Interviewer: What surface does this minibinder cover on its target, the TusC homolog from Vibrio?

Designer: Mainly two helices, with exposed leucines, alanines and tyrosines bordered by charged side chains. The structures and binding effects here are computed, not measured, and may be mistaken.

Interviewer: The target's sequence is: MSKIAFVFRSHPHSTACGREGLDALLAASAYSEELQVFFLGNGVTQLISGQDTTGIYSRDYLPAFRLMELYDIENVLICQSSMQEYGLSPDDLLIQGVILPRAEIGARLSECHKVITF

The starting binder's is: PPRRYEFLRYARENAPGLPDFVIARYRRLVDEHADDFDVLVDPDVSYAEAKAAMKRIHRALVDAASQPPYLPYPSESIRSFAYFALEAIEAR

Computed backbone of the complex, before any changes:
Amino acid sequence: MSKIAFVFRSHPHSTACGREGLDALLAASAYSEELQVFFLGNGVTQLISGQDTTGIYSRDYLPAFRLMELYDIENVLICQSSMQEYGLSPDDLLIQGVILPRAEIGARLSECHKVITF
Amino acid sequence: PPRRYEFLRYARENAPGLPDFVIARYRRLVDEHADDFDVLVDPDVSYAEAKAAMKRIHRALVDAASQPPYLPYPSESIRSFAYFALEAIEAR
Repeated sequence: MSKIAFVFRSHPHSTACGREGLDALLAASAYSEELQVFFLGNGVTQLISGQDTTGIYSRDYLPAFRLMELYDIENVLICQSSMQEYGLSPDDLLIQGVILPRAEIGARLSECHKVITF
Repeated sequence: PPRRYEFLRYARENAPGLPDFVIARYRRLVDEHADDFDVLVDPDVSYAEAKAAMKRIHRALVDAASQPPYLPYPSESIRSFAYFALEAIEAR
């Protein structure tokens, strides 16, 4: 049984990377229960940015990552060091996830068969 | 129009540039999965039943993207349906 890591490292305003990642994640969820979602580096800022005013998603109440809960994508891992670099606390986040030290993030990534970065 | 077609209205309102042939493909999807679309939009069915219907439709969308006749805008279609389903389920 192979874990697949979806790693979000891009700024929220890098719309192509974030949207591609969410699209790929949703498609993969149709056939896999072993998805692991990581937020690292600049990607942690996607968890506090609540609006995408471009494209087909004009409503502010539907942040893209709320869809993960609906689709039972529950393994969400967030880099503690990255949060500290941006001055973020757990209360600042739009979603729930497990906040881990950088070394443990590395260990969890090494357990995954495939790693896809956005 | 029957409530199973609410996704078509949603798609037109939230992606107004979609060509008519894509909306026609969505209509075929709705017709092929009419029971699941009826369940998804019915406020009287349980959250668990609506979510199960949503996941069956999601699987059908992903399948349509991988086999002929290919769904022409698969990423947009999957995302559009996901937001529609979120709104429909949260209205309960």

How do they meet?

Designer: Binder helices 3 and 4 lie across target L26, A30, Y31, L67, L70 and Y71, with salt bridges around them. Each step mutates the parent, the best design so far, and is compared with it.

Interviewer: What do I89->V and E90->K do in helix 4?

Designer: Computed binding is about level, so the parent stays. V89 rests against target L70, which isoleucine only grazed, while K90 gives up the salt bridge to target R66. The effects may cancel, or both may be small.

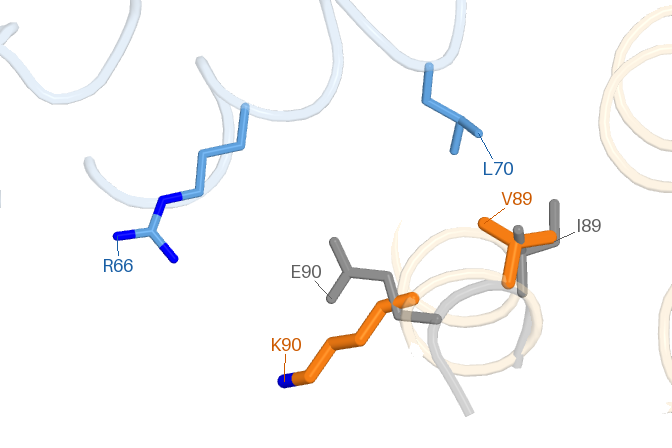
I89->V and E90->K by target R66 and L70, with old side chains gray, new ones orange and target residues blue. The close-ups each come from a single predicted structure, whose polar contacts are dashed; the text goes by what most predictions agree on, which may be fewer bonds.

Interviewer: And M54->I in helix 3, with S75->N and E87->D in helix 4?

Designer: The predicted effect is negative. All three keep their target partners: L70 and Y71, D23, and R59 respectively. Binder L86 loses target L70, but Y47 and K51 gain contacts nearby, so the contacts offer no clear explanation.

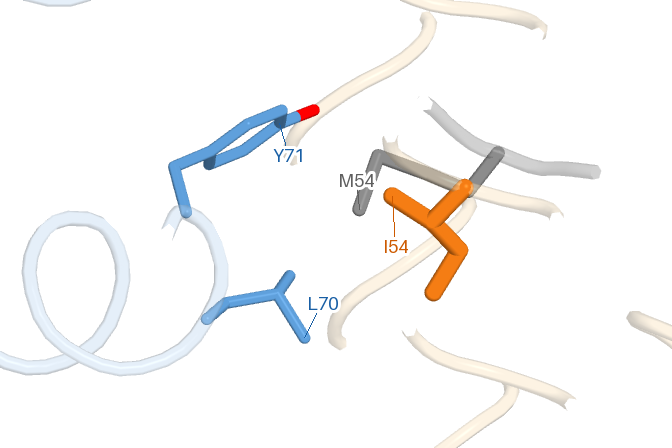
M54->I beside target L70 and Y71.

Interviewer: How about I78->M, R79->A and E90->D, all in helix 4?

Designer: The modelled interaction gets weaker. M78 reaches target A27, but alanine cannot replace R79's salt bridge to target D23 or its hydrogen bond to Y57. The shorter D90 hardly reaches target R66. Those lost polar links probably outweigh the added packing.

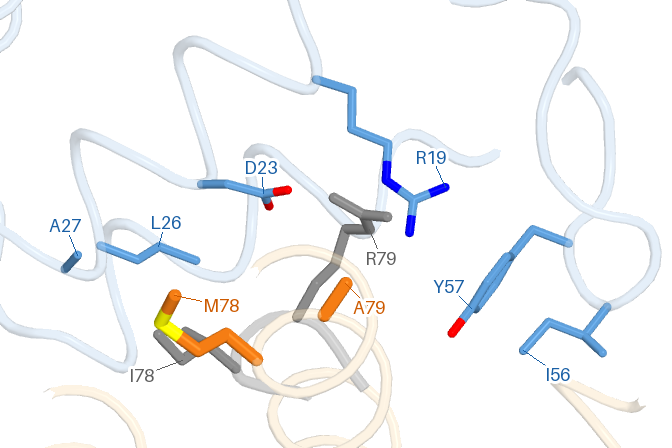
R79->A and I78->M near target D23, A27 and Y57.

Interviewer: What about K55->G and R59->Y in helix 3?

Designer: Computed binding falls sharply, and no reliable placement emerges. In the parent, K55 pairs with target D72 and binder R59 lies against target Y31. Glycine removes that charge and may also loosen the helix.

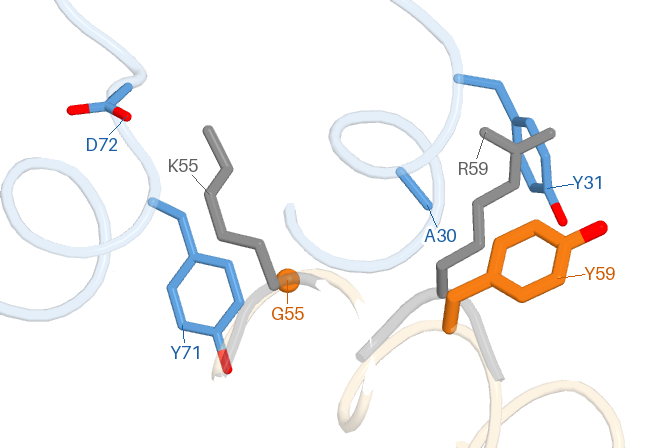
R59->Y and K55->G, overlaid on the parent's pose, near target Y31 and D72.

Interviewer: Suppose we take H58->W in helix 3 and A82->Y in helix 4?

Designer: That is inferior by the score, with an uncertain pose. H58 hydrogen-bonds to target S29 and the L26 backbone, while A82 nestles against target L67 and Y71. Larger rings may not fit there.

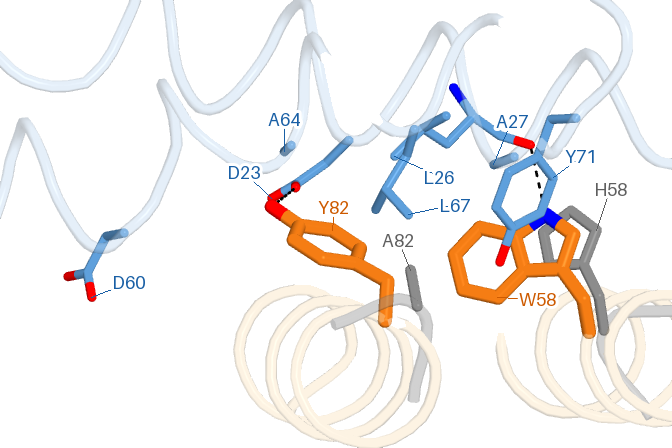
H58->W and A82->Y near target L26, L67 and Y71.

Interviewer: And H58->R and A82->E, plus L86->Y in helix 4?

Designer: This is expected to be a much weaker binder, with no dependable pose. The parent's L86 covers target L67 and L70. Bringing two charges and a hydroxyl onto this largely nonpolar surface could be costly, since they must shed water.

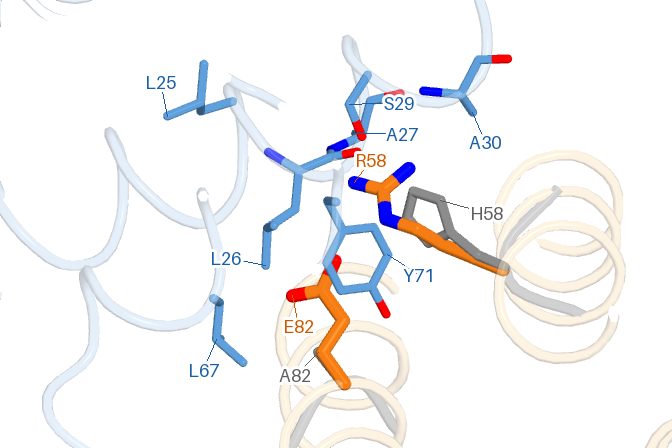
H58->R and A82->E, overlaid on the parent's pose, near target L26, S29 and L67.

Interviewer: What happens with V62->F in helix 3 and I78->Y in helix 4?

Designer: The predicted effect is strongly negative, and the binder's position is unresolved. V62 fits against target A27, A30 and Y31, and I78 skims L26 and A27. Aromatic rings might hold the helices apart.

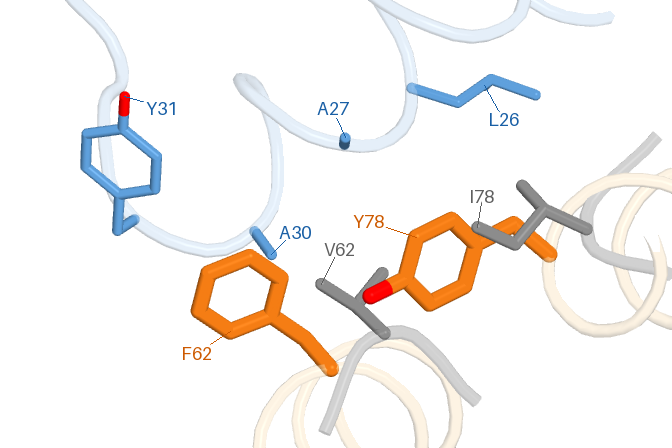
V62->F and I78->Y near target A27, A30 and Y31.

Interviewer: Take R79->Y, A82->L and E87->K in helix 4.

Designer: Computed binding goes far down, leaving no trustworthy pose. The mutations remove the acid-base pairings with target D23 and R59, put a positive charge where the latter's partner was, and enlarge position 82. Any of these could be responsible.

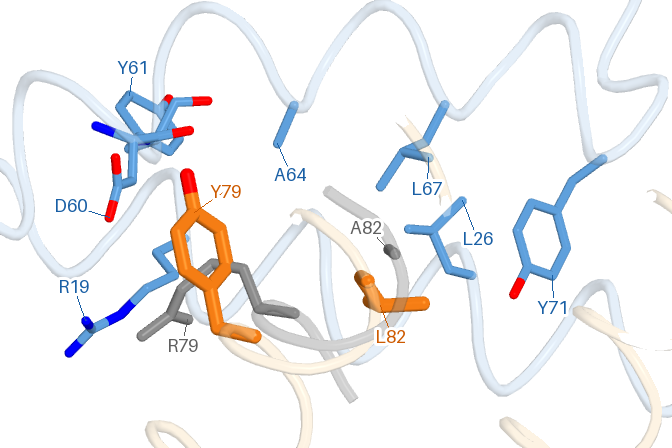
R79->Y and A82->L near target D60, L67 and Y71.

Interviewer: How do R59->M in helix 3 and F81->Y and Y83->V in helix 4 fare?

Designer: The modelled interaction weakens, and the placement is doubtful. In the parent, binder R59 leans on target Y31, F81 brushes Y71, and Y83 covers L62 and L67. Valine may be too short to replace that last ring.

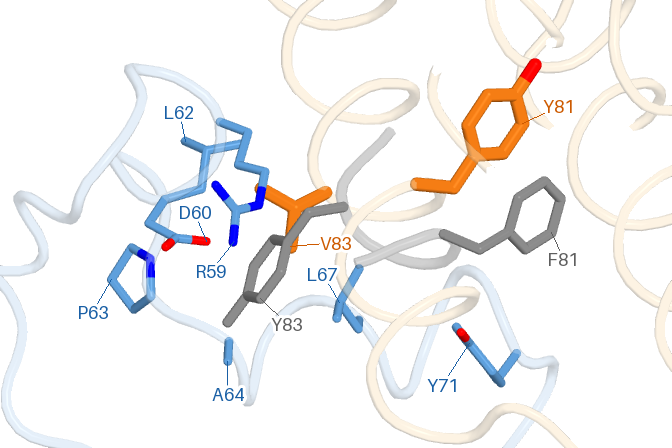
Y83->V and F81->Y near target L62, L67 and Y71.

Interviewer: What of D44->S in a loop, H58->N in helix 3 and I78->V in helix 4?

Designer: This is superior by the score and becomes the parent. N58 keeps histidine's hydrogen bond to the target L26 backbone and its contact with Y71, while V78 now packs against L26. Binder R79 and Y83 gain packing on target D23 and A64. Smaller side chains may let the helices settle, though S44, which makes no lasting contact, could also contribute.

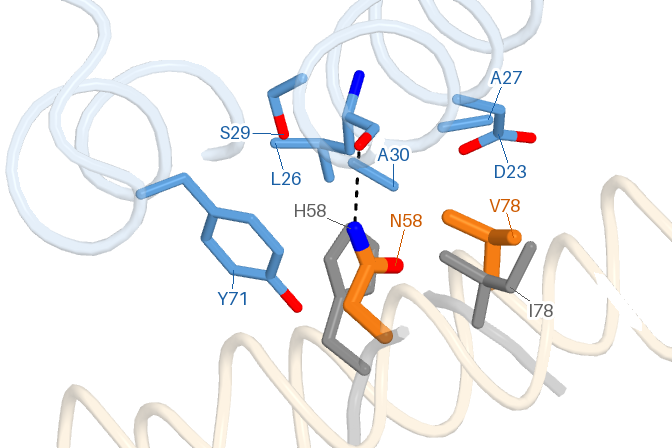
H58->N and I78->V near target L26, S29 and Y71.

Interviewer: From there, S75->I and A82->E in helix 4?

Designer: The predicted effect is heavily negative. I75 largely loses serine's contact with target D23. E82 lies against target L26 and L67 and close to D23, so burying a charge beside a like charge is a plausible cause.

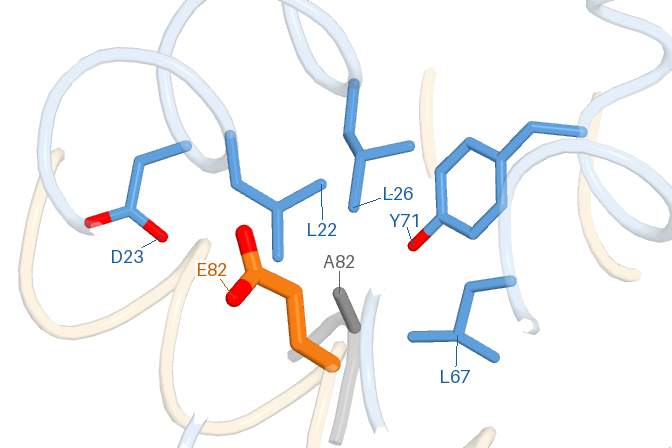
A82->E near target D23, L26 and L67.

Interviewer: And M54->G in helix 3 with Y83->N in helix 4?

Designer: Expect a far weaker binder. M54 covered target L70 and Y71, and Y83 covered A64 and L67; their replacements scarcely reach the target. Binder L86 and I89 also lose L70, suggesting that much of the hydrophobic seal is gone.

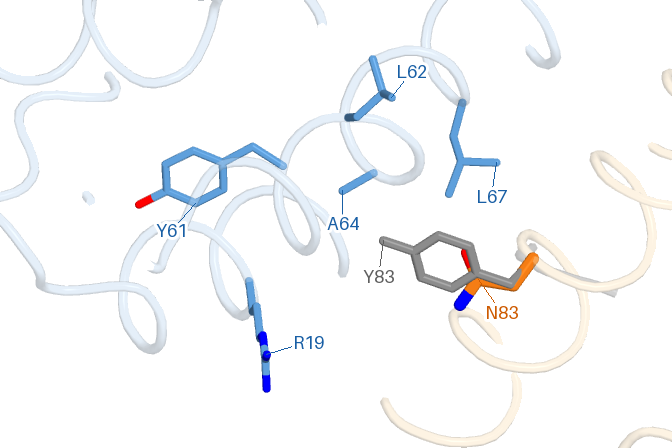
Y83->N near target A64 and L67.

Interviewer: What about R3->E in helix 1 and S77->T in helix 4?

Designer: Computed binding goes up, and both mutations are carried forward. Neither position holds a target contact before or after, so the effect seems indirect. The binder shifts: L86 leaves target L70, while L40 and Y47 pack against it, and Y47 hydrogen-bonds to its backbone. The contacts don't reveal why it moves.

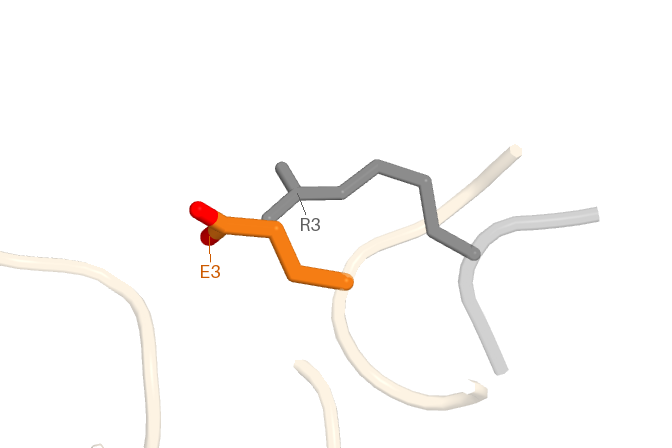
R3->E, with no target residue near enough to draw.

Interviewer: Then S75->K and V78->L in helix 4?

Designer: That is far inferior by the score. Serine sat against target D23, but lysine only brushes it and E20, forming no salt bridge. L78 grazes target A27 instead of Y71. The pose moves and binder L40 and Y47 lose target L70, perhaps through crowding.

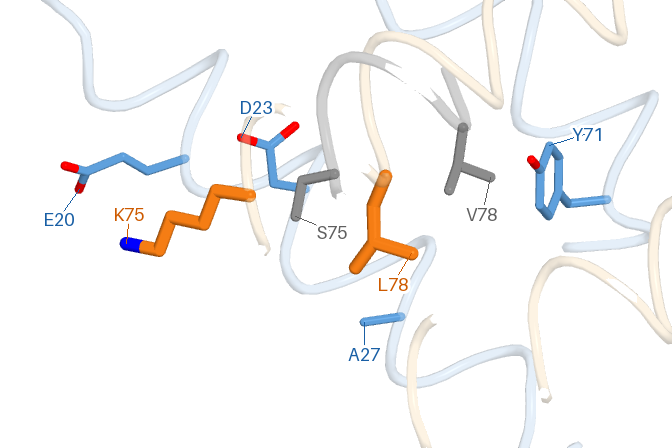
S75->K and V78->L near target E20, D23 and A27.

Interviewer: How about A82->P and E87->W in helix 4?

Designer: The modelled interaction gets weaker. Position 87 has no lasting contact in this parent, and tryptophan adds none. P82 trades target Y71 for L26, and the L40 and Y47 contacts with target L70 vanish. Proline lacks a backbone hydrogen-bond donor and may distort the helix.

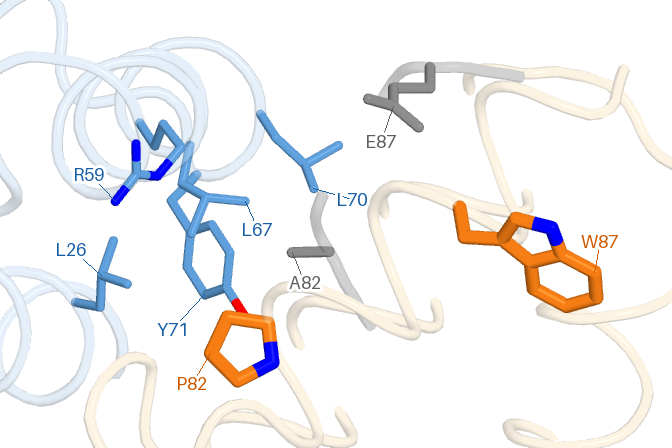
A82->P and E87->W near target L26, R59 and L67.

Interviewer: And V78->R, L86->H and E90->L in the same helix?

Designer: Computed binding drops steeply. R78 reaches target A27, polar H86 replaces leucine against L67, and L90 cannot pair with R66. The binder shifts, again pulling L40 and Y47 off target L70. Losing the salt bridge alone seems an unlikely explanation, since the step with E90->K was neutral, albeit on an earlier parent.

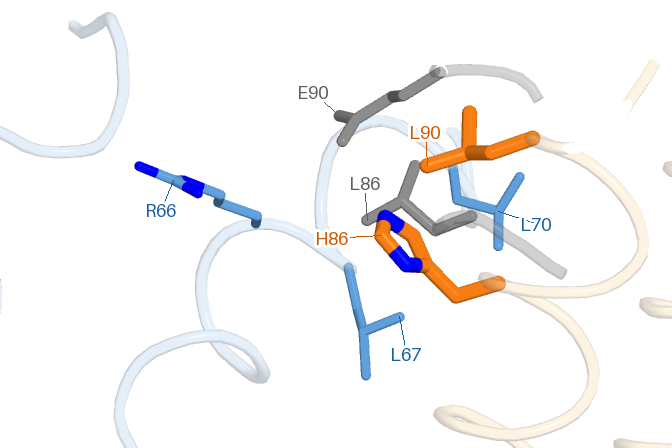
L86->H and E90->L near target R66, L67 and L70.

Interviewer: What do L40->F in helix 2, Y47->F in helix 3 and Y83->M in helix 4 do?

Designer: The predicted effect is markedly negative. The pose changes, and neither phenylalanine holds target L70; F47 lacks the hydroxyl that presumably bonded to its backbone. M83 loses tyrosine's packing on target P63 and A64 and its hydrogen bond to R66. Hydrophobicity alone appears insufficient.

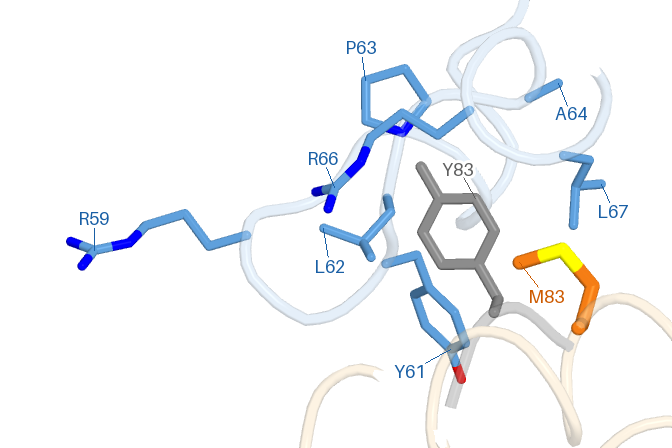
Y83->M near target P63, A64, R66 and L67.

Interviewer: And R79->P with A82->P in helix 4?

Designer: The modelled interaction becomes much weaker. P79 loses arginine's salt bridge to target D23 and hydrogen bond to the D60 backbone. P82 still packs on target L67 and Y71, but the binder shifts and L40 and Y47 release L70. Two prolines probably strain the helix.

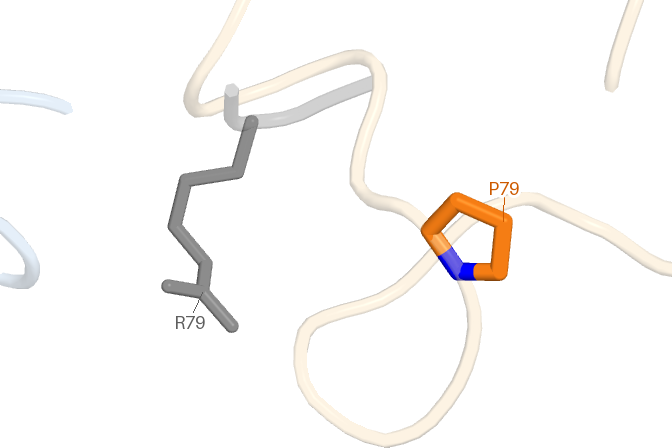
R79->P, with the parent overlaid on the new pose and no target residue near enough to draw.

Interviewer: Which design comes out best?

Designer: The one carrying R3->E, D44->S, H58->N, S77->T and I78->V. It is far superior to the start by the score, with a confidently predicted interface.

Its sequence is: PPERYEFLRYARENAPGLPDFVIARYRRLVDEHADDFDVLVDPSVSYAEAKAAMKRINRALVDAASQPPYLPYPSETVRSFAYFALEAIEAR

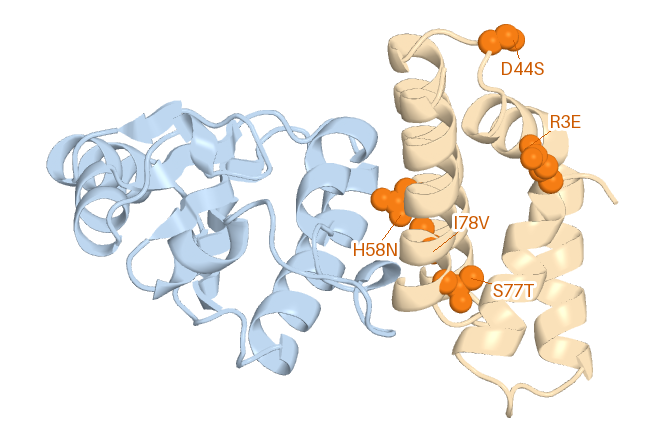
The final complex, with the target pale blue, the binder pale orange and side chains differing from the start as orange spheres.

Interviewer: What does this target want from a binder?

Designer: The predictions favor close nonpolar cover of target L67, L70 and Y71, supplied by binder L40, Y47, M54, Y83 and L86 around a small A82. Against the target helix bearing L26 and A30, they favor compact side chains: polar N58 for hydrogen bonds and V62 for packing. At the edges, binder R79 pairs with target D23, K51 with D72 and E90 with R66, though that last pair may be dispensable.

They disfavor bulk or charge at binder positions 58 and 82, larger residues at 78, trimming M54, R79 or Y83, and glycine or proline in the contact helices. Because the mutations came in groups, each individual preference remains an inference.